Designing a nanobody against a methionine sulfoxide reductase

A tryptophan, with a second one right after it, stands out at the tail of the target, peptide-methionine (S)-S-oxide reductase from Chlamydomonadales. The binder is a nanobody with loops CDR1, CDR2 and CDR3. Every structure and binding effect here is computed rather than measured.

Target sequence: MPEASFAKLPGVVKTRVGYTGGSRPNPTYESVCAGDGHTEAMRVWFDPAIISYEDLLKQFFREHDPTQKSKCQYKSAVWYHSEAQRTALAAVMKELEGKYRVRLATTVDPAGDWWDAEEYHQKYIEKSMMRRGSAGWW

Starting nanobody: EVQLVESGGGLVQPGGSLRLSCAASGGSVSTSPIGWFRQAPGKEREFVAAIYQRFGLTAYADSVKGRFTISADNSKNTAYLQMNSLKPEDTAVYYCAKKKTRYSDDWGQGTLVTVSS

In silico complex, binder last:
């Protein structure tokens, strides 16, 4: 099963790469790389009748090492859109931390301002994820 | 920063066995997928096997199923690839890799496996 791309999961309607989590307006790929406080993230639209938020979270945690701190651009982070999502996220993280007796470096914040990444960067990331993502691993 | 060091490669006859090791430091083998890829001369790097202990998952390329077994030992922070019934087409540089961010992985330097008479 191709696990590399959220866009290919049954129930995922749309995905976009962008920047969020910082306070500086109008980030660009260059300013985020320079450490402007934003994180490069993916926004996922999904149908909860087909795929659960918990399944999306498990896919997220399968694609990286959430115990390693990284620079702000690539840090492990989740921005939630509802209290139900916050509660589900907390439960998934607690399960992972308890089972393996490890602390996750993942930051948890309510969703804020979002800026889509430049179209060339969207295409670059899409190609990179297809070559090096979960499908290439599983 | 995670560092991965492969060992156990060498020259072996067809039908033989080798065990590759991937010793990790700066991170745990259990906290994200860790696995093996290989690259033969003139070919693209291909997936061989992976384990993600946190989720109880293993996977193998079709070409190695039944012959190769991936495992990990958390006390030694090491992943292993047991390669049995080796064939000449298994000849390659074998790389250990561990998922890092959604866009990048940590990679070892590789260990050469040669299967030849």

Numbering runs sequentially along each chain, without an antibody numbering scheme. Each trial alters the current lead, initially the starting nanobody, which has no reliable modelled placement on the target.

What do R54→V and L57→D do together in CDR2? Prediction: the nanobody binds far better and becomes the current lead. A defined complex emerges, with V54 against the target's helical residues L96 and Y100, while D57 forms a salt bridge with the target's R62 and touches its W138. A greasy side chain suits the first patch and an acid complements the arginine, but neither substitution can be credited alone.

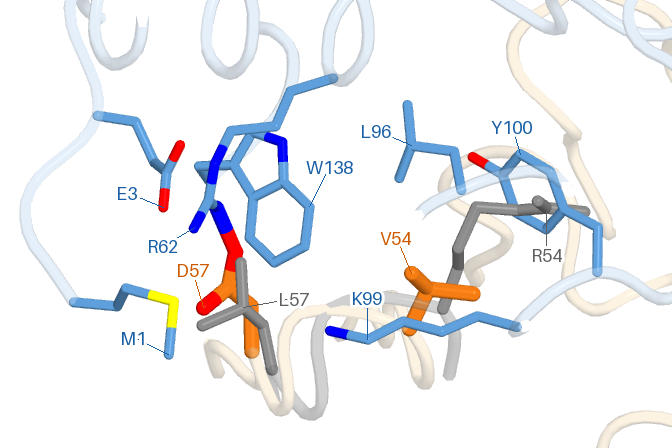
R54→V and L57→D near the target's R62, L96, Y100 and W138, with old side chains gray, new ones orange and target residues blue. Only one of the repeated predictions is pictured each time, with dashes for its possible hydrogen bonds; the text follows the consensus of the predictions, so the two can differ.

How does K98→V in CDR3 fare? Prediction: the effect is strongly negative. K98 forms a salt bridge with the target's loop residue D65. Valine is short and uncharged, so it cannot keep that pairing, and the model no longer settles on a placement.

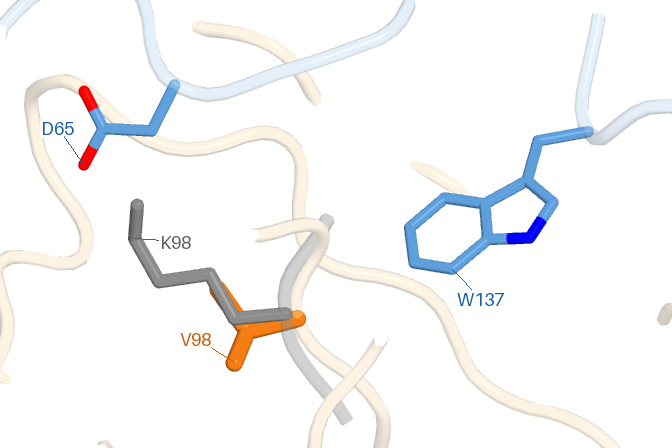
K98→V with the target's D65 and W137.

And K98→L at the same position? Prediction: this variant also binds far worse, with no dependable pose. Leucine reaches farther than valine but likewise offers the target's D65 no charge. Together the results suggest that the lysine's salt bridge helps anchor the complex, and K98 stays.

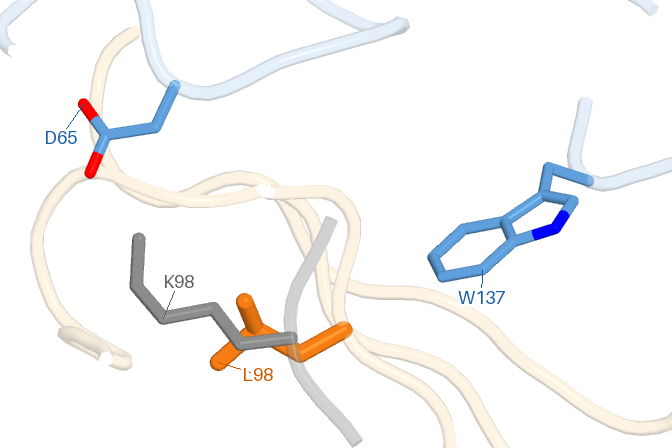
K98→L with the target's D65 and W137.

What comes of R102→I, farther along CDR3? Prediction: binding is about the same, so the current lead stands. The arginine only grazes the target's M42, E63, H64 and M129, whereas isoleucine rests against its P2 and H64. The binder's K99 gains a salt bridge to the target's E63, but framework residue F47 leaves the target's W138. These gains and losses may cancel.

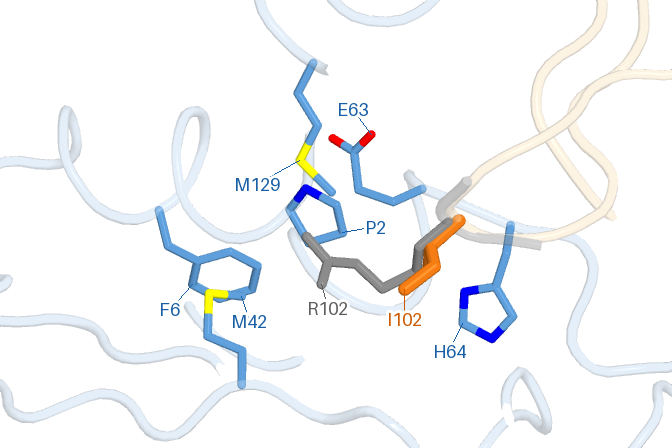
R102→I among the target's P2, M42, E63, H64 and M129.

What happens with G35→I in CDR1 plus K100→D in CDR3? Prediction: the pair is far inferior by the score and is dropped. G35 lies at the edge of the target's W137, and K100 makes a backbone-to-backbone hydrogen bond with the target's D65. The variant has no trustworthy pose. Isoleucine might crowd the tryptophan, or the new acid might repel D65; this trial cannot tell which.

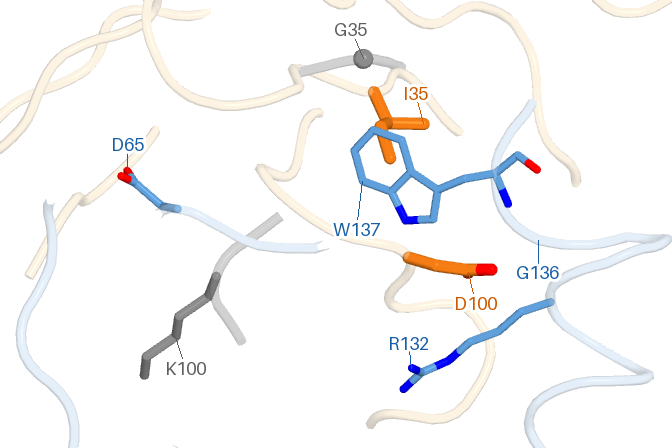
G35→I and K100→D laid onto the earlier design's pose, near the target's D65 and W137.

How does the design respond to K100→Y? Prediction: it binds better and becomes the current lead. The binder's Y100 keeps the backbone bond to the target's D65, lies against its Q68 and S70, and hydrogen bonds to the backbone of its K69. A broad ring with a hydroxyl seems well suited to this polar loop. Elsewhere, the binder's E1 gains a backbone hydrogen bond to Q68, and its R102 settles against the target's F60 and H64.

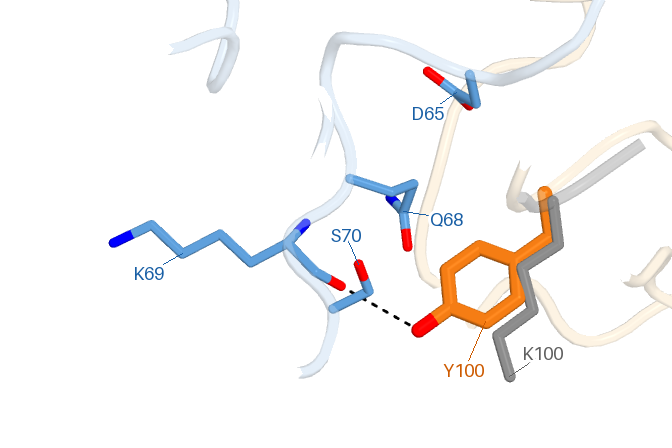
K100→Y beside the target's D65, Q68, K69 and S70.

What follows from D57→L, which restores the starting residue in CDR2? Prediction: the effect is roughly neutral, and D57 is kept. Leucine gives up the salt bridge but lies against the target's R62 and W138. Around the target's Y100, the binder's T31 and Y52 lose hydrogen bonds while its S30 makes contact, and T31 turns to the target's T67 and V102. The salt bridge appears replaceable.

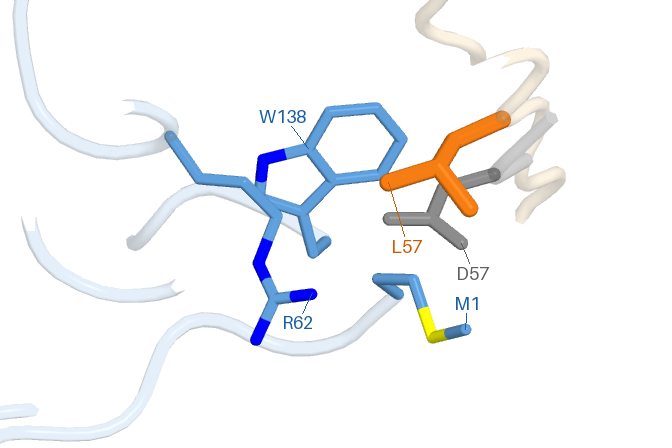
D57→L with the target's R62 and W138.

What is the effect of G27→N in CDR1? Prediction: binding is much worse, and glycine stays. Either residue merely brushes the target's Q68, so the differences lie elsewhere. The binder's G26 loses its backbone hydrogen bond to Q68, and its T31 and Y52 lose their bonds to the target's Y100. Glycine may permit a loop shape that supports these contacts.

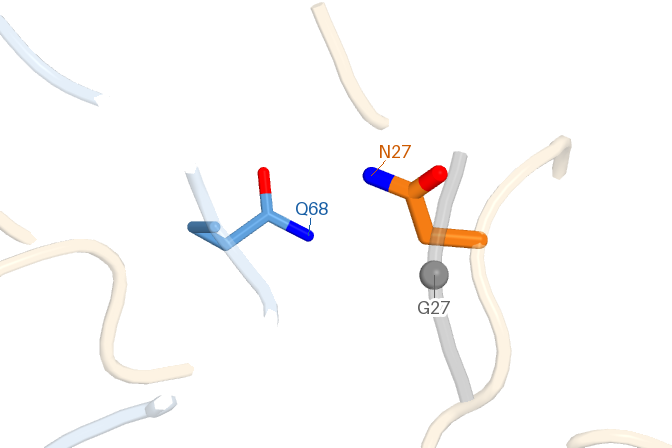
G27→N next to the target's Q68.

Where does D57→N take the design? Prediction: the effect is positive, giving a new current lead. Aspartate pairs with the target's R62 and touches its W138, while the similarly sized but neutral asparagine holds no consistent contact here. The binder's F55 newly meets the target's K99. The contacts do not readily explain the gain, but they again suggest that position 57 needs no charge.

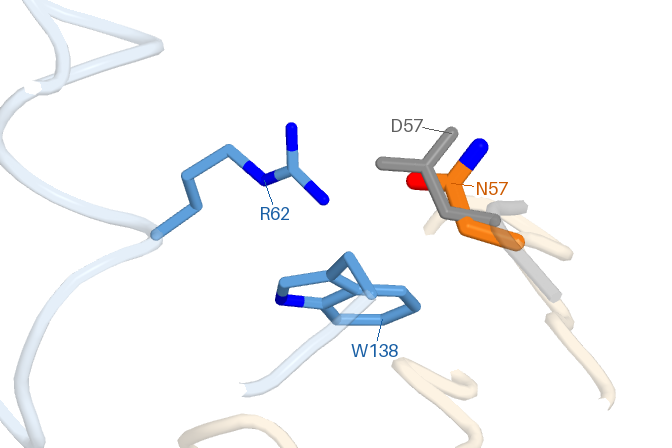
D57→N near the target's R62 and W138.

What about S32→K in CDR1 combined with K99→W in CDR3? Prediction: the variant binds far worse and is set aside. S32 sits against the target's D65. The binder's K99 lies along the target's E63, H64 and W137, close to the like charge of its R132. Tryptophan removes that like charge, but both substitutions add bulk, and no clear pose remains. Either could be responsible.

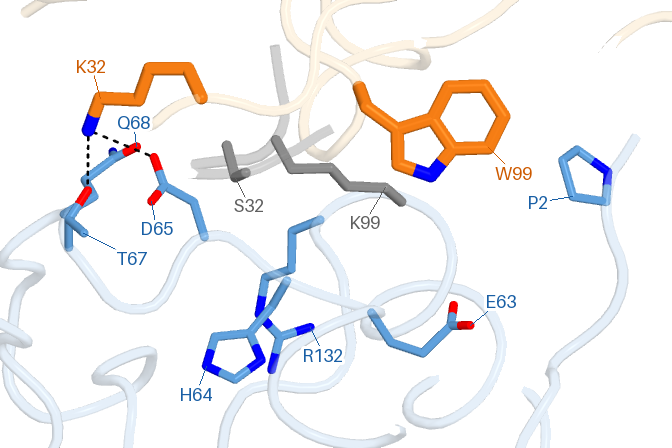
S32→K and K99→W near the target's E63, H64, D65 and R132.

How does A59→W in CDR2 compare? Prediction: it is inferior by the score, so alanine remains. A59 touches the target's W138, and tryptophan reaches its R62 as well. The binder's V54 gains a backbone hydrogen bond to the target's K99, and the binder's K99 pairs with the target's E63, but the binder's Y52 loses W138. The large ring may displace a neighbour whose contact matters more.

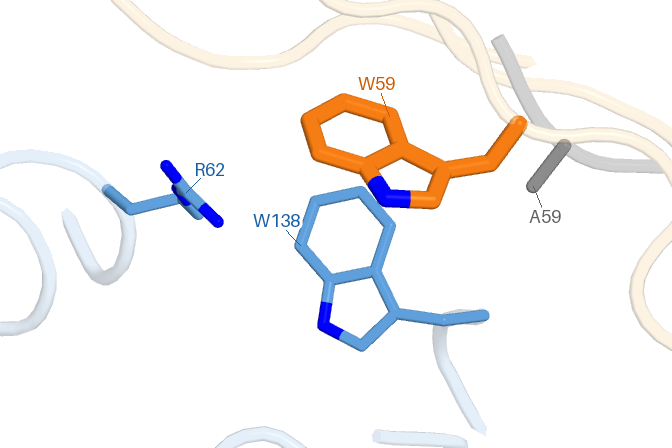
A59→W with the target's R62 and W138.

What does G27→V do in CDR1? Prediction: the effect is strongly negative, and the current lead is unchanged. Glycine scarcely meets the target's Q68, yet with valine the whole placement becomes uncertain. Since a polar and a greasy replacement both fare poorly, glycine's backbone freedom is the likelier requirement.

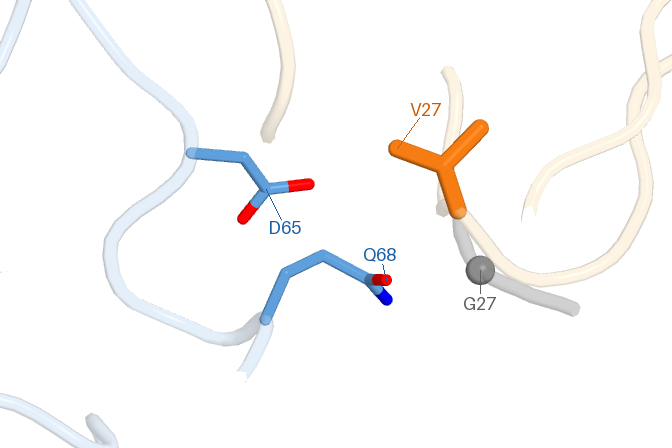
G27→V laid onto the earlier design's pose, near the target's D65 and Q68.

What happens with K99→Y in CDR3? Prediction: the nanobody binds far worse, so lysine is retained. Its contacts with the target's E63, H64 and W137 give way to an unresolved pose. Any relief from the target's positive R132 apparently does not compensate. As the tryptophan variant also hints, this spot may prefer a slender, positive side chain near E63 to an aromatic ring.

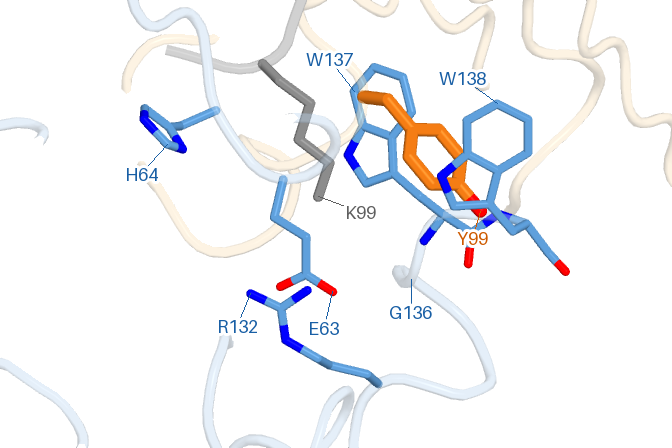
K99→Y laid onto the earlier design's pose, near the target's E63, H64, R132 and W137.

How do F55→D in CDR2 and R102→L in CDR3 fare together? Prediction: they are far inferior by the score and are discarded. F55 rests on the target's L96 and K99. R102 by now hydrogen bonds to the backbone of the target's E40 and K75 and lies against its F60 and H64. Aspartate removes a greasy ring and leucine removes hydrogen bond donors, and no firm pose survives. Isoleucine at 102 is neutral in an earlier lead, so the loss cannot simply be assigned to leucine.

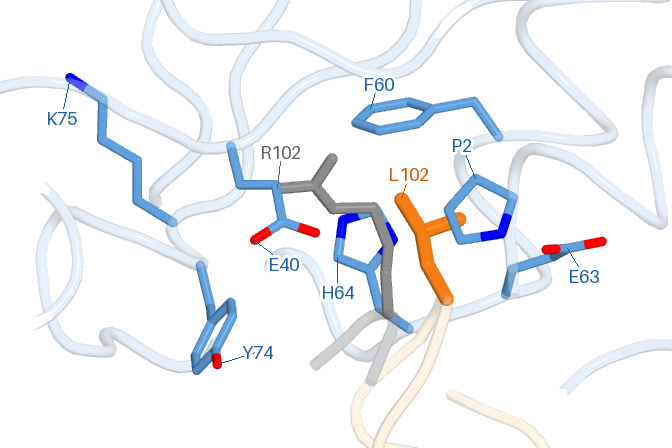
R102→L laid onto the earlier design's pose, near the target's E40, F60, H64 and K75.

What results from Y103→V in CDR3? Prediction: binding is much worse, and tyrosine stays. Its ring spans the target's E40, Y74 and I125. Valine is probably too short to cover that surface, and the model finds no convincing arrangement.

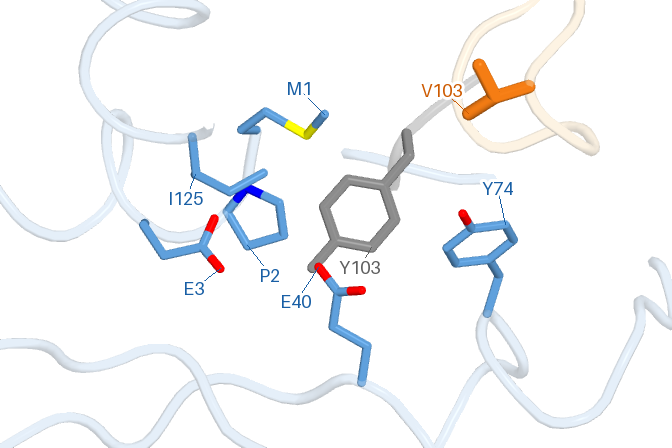
Y103→V laid onto the earlier design's pose, near the target's E40, Y74 and I125.

What does G35→D do in CDR1? Prediction: the effect is strongly negative, and glycine is kept. G35 only skims the target's W137, but aspartate leaves the complex without a reliable pose. Together with the isoleucine variant, this suggests little room for a side chain, whether beside the tryptophan or within the nanobody's own fold.

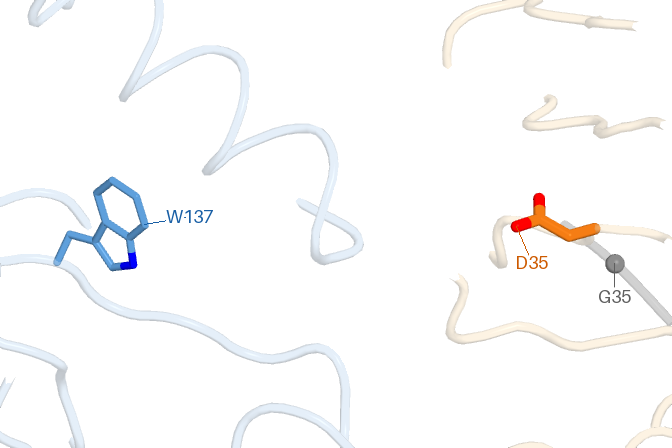
G35→D beside the target's W137.

How does Y52→H in CDR2 turn out? Prediction: the variant binds better and becomes the current lead. Like tyrosine, histidine touches the target's R62 and W138 and hydrogen bonds to its Y100, but it also nestles against that Y100. The smaller polar ring may allow a closer fit. The binder's F55 shifts from the target's K99 to its K58 and R62, the binder's S32 gains the target's H64, and framework residue F37 loses the target's G136.

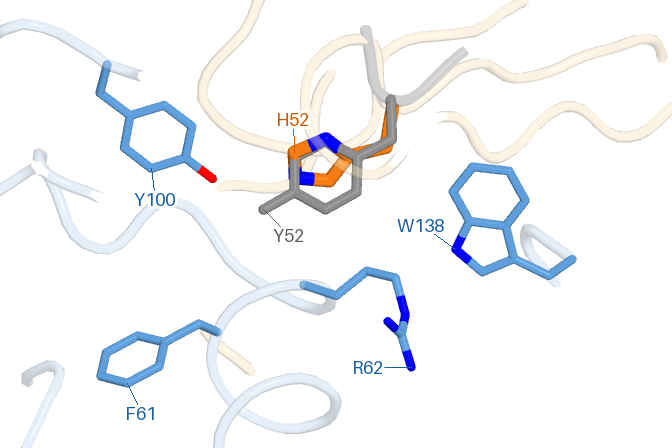
Y52→H with the target's R62, Y100 and W138.

The best design overall carries Y52→H, R54→V, L57→N and K100→Y. It is predicted to bind far better than the start, with a confidently modelled interface.

Final nanobody: EVQLVESGGGLVQPGGSLRLSCAASGGSVSTSPIGWFRQAPGKEREFVAAIHQVFGNTAYADSVKGRFTISADNSKNTAYLQMNSLKPEDTAVYYCAKKYTRYSDDWGQGTLVTVSS

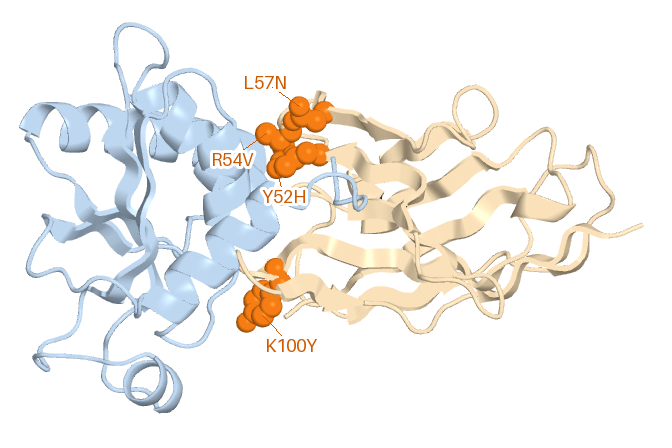
The whole final complex, with the target pale blue, the binder pale orange and side chains that differ from the start as orange spheres.

The predictions favor a binder that surrounds the target's terminal tryptophans. W137 meets the binder's P33, F37, F47, A50, A97, K99 and D105, while W138 meets P33, A50, H52, N57 and A59. Small residues are preferred at binder positions 35 and 59, and neutral asparagine at 57. Against the target's helical K58, R62, L96, K99 and Y100, the favored set is a compact polar ring at 52 with hydrophobic residues at 54 and 55, though these last two are never tested singly.

Along the target's stretch from E63 to S70, the predictions favor lysine at binder position 98 to pair with D65, lysine at 99 beside E63, and tyrosine at 100 for packing and hydrogen bonding. The binder's Y103 covers the target's E40 and Y74, while position 102 appears more tolerant, at least in an early lead. The substitutions to avoid, by these predictions, replace glycine at 27 or 35, remove the charge at 98, put large rings at 59 or 99, or shrink the ring at 103 to a short branch.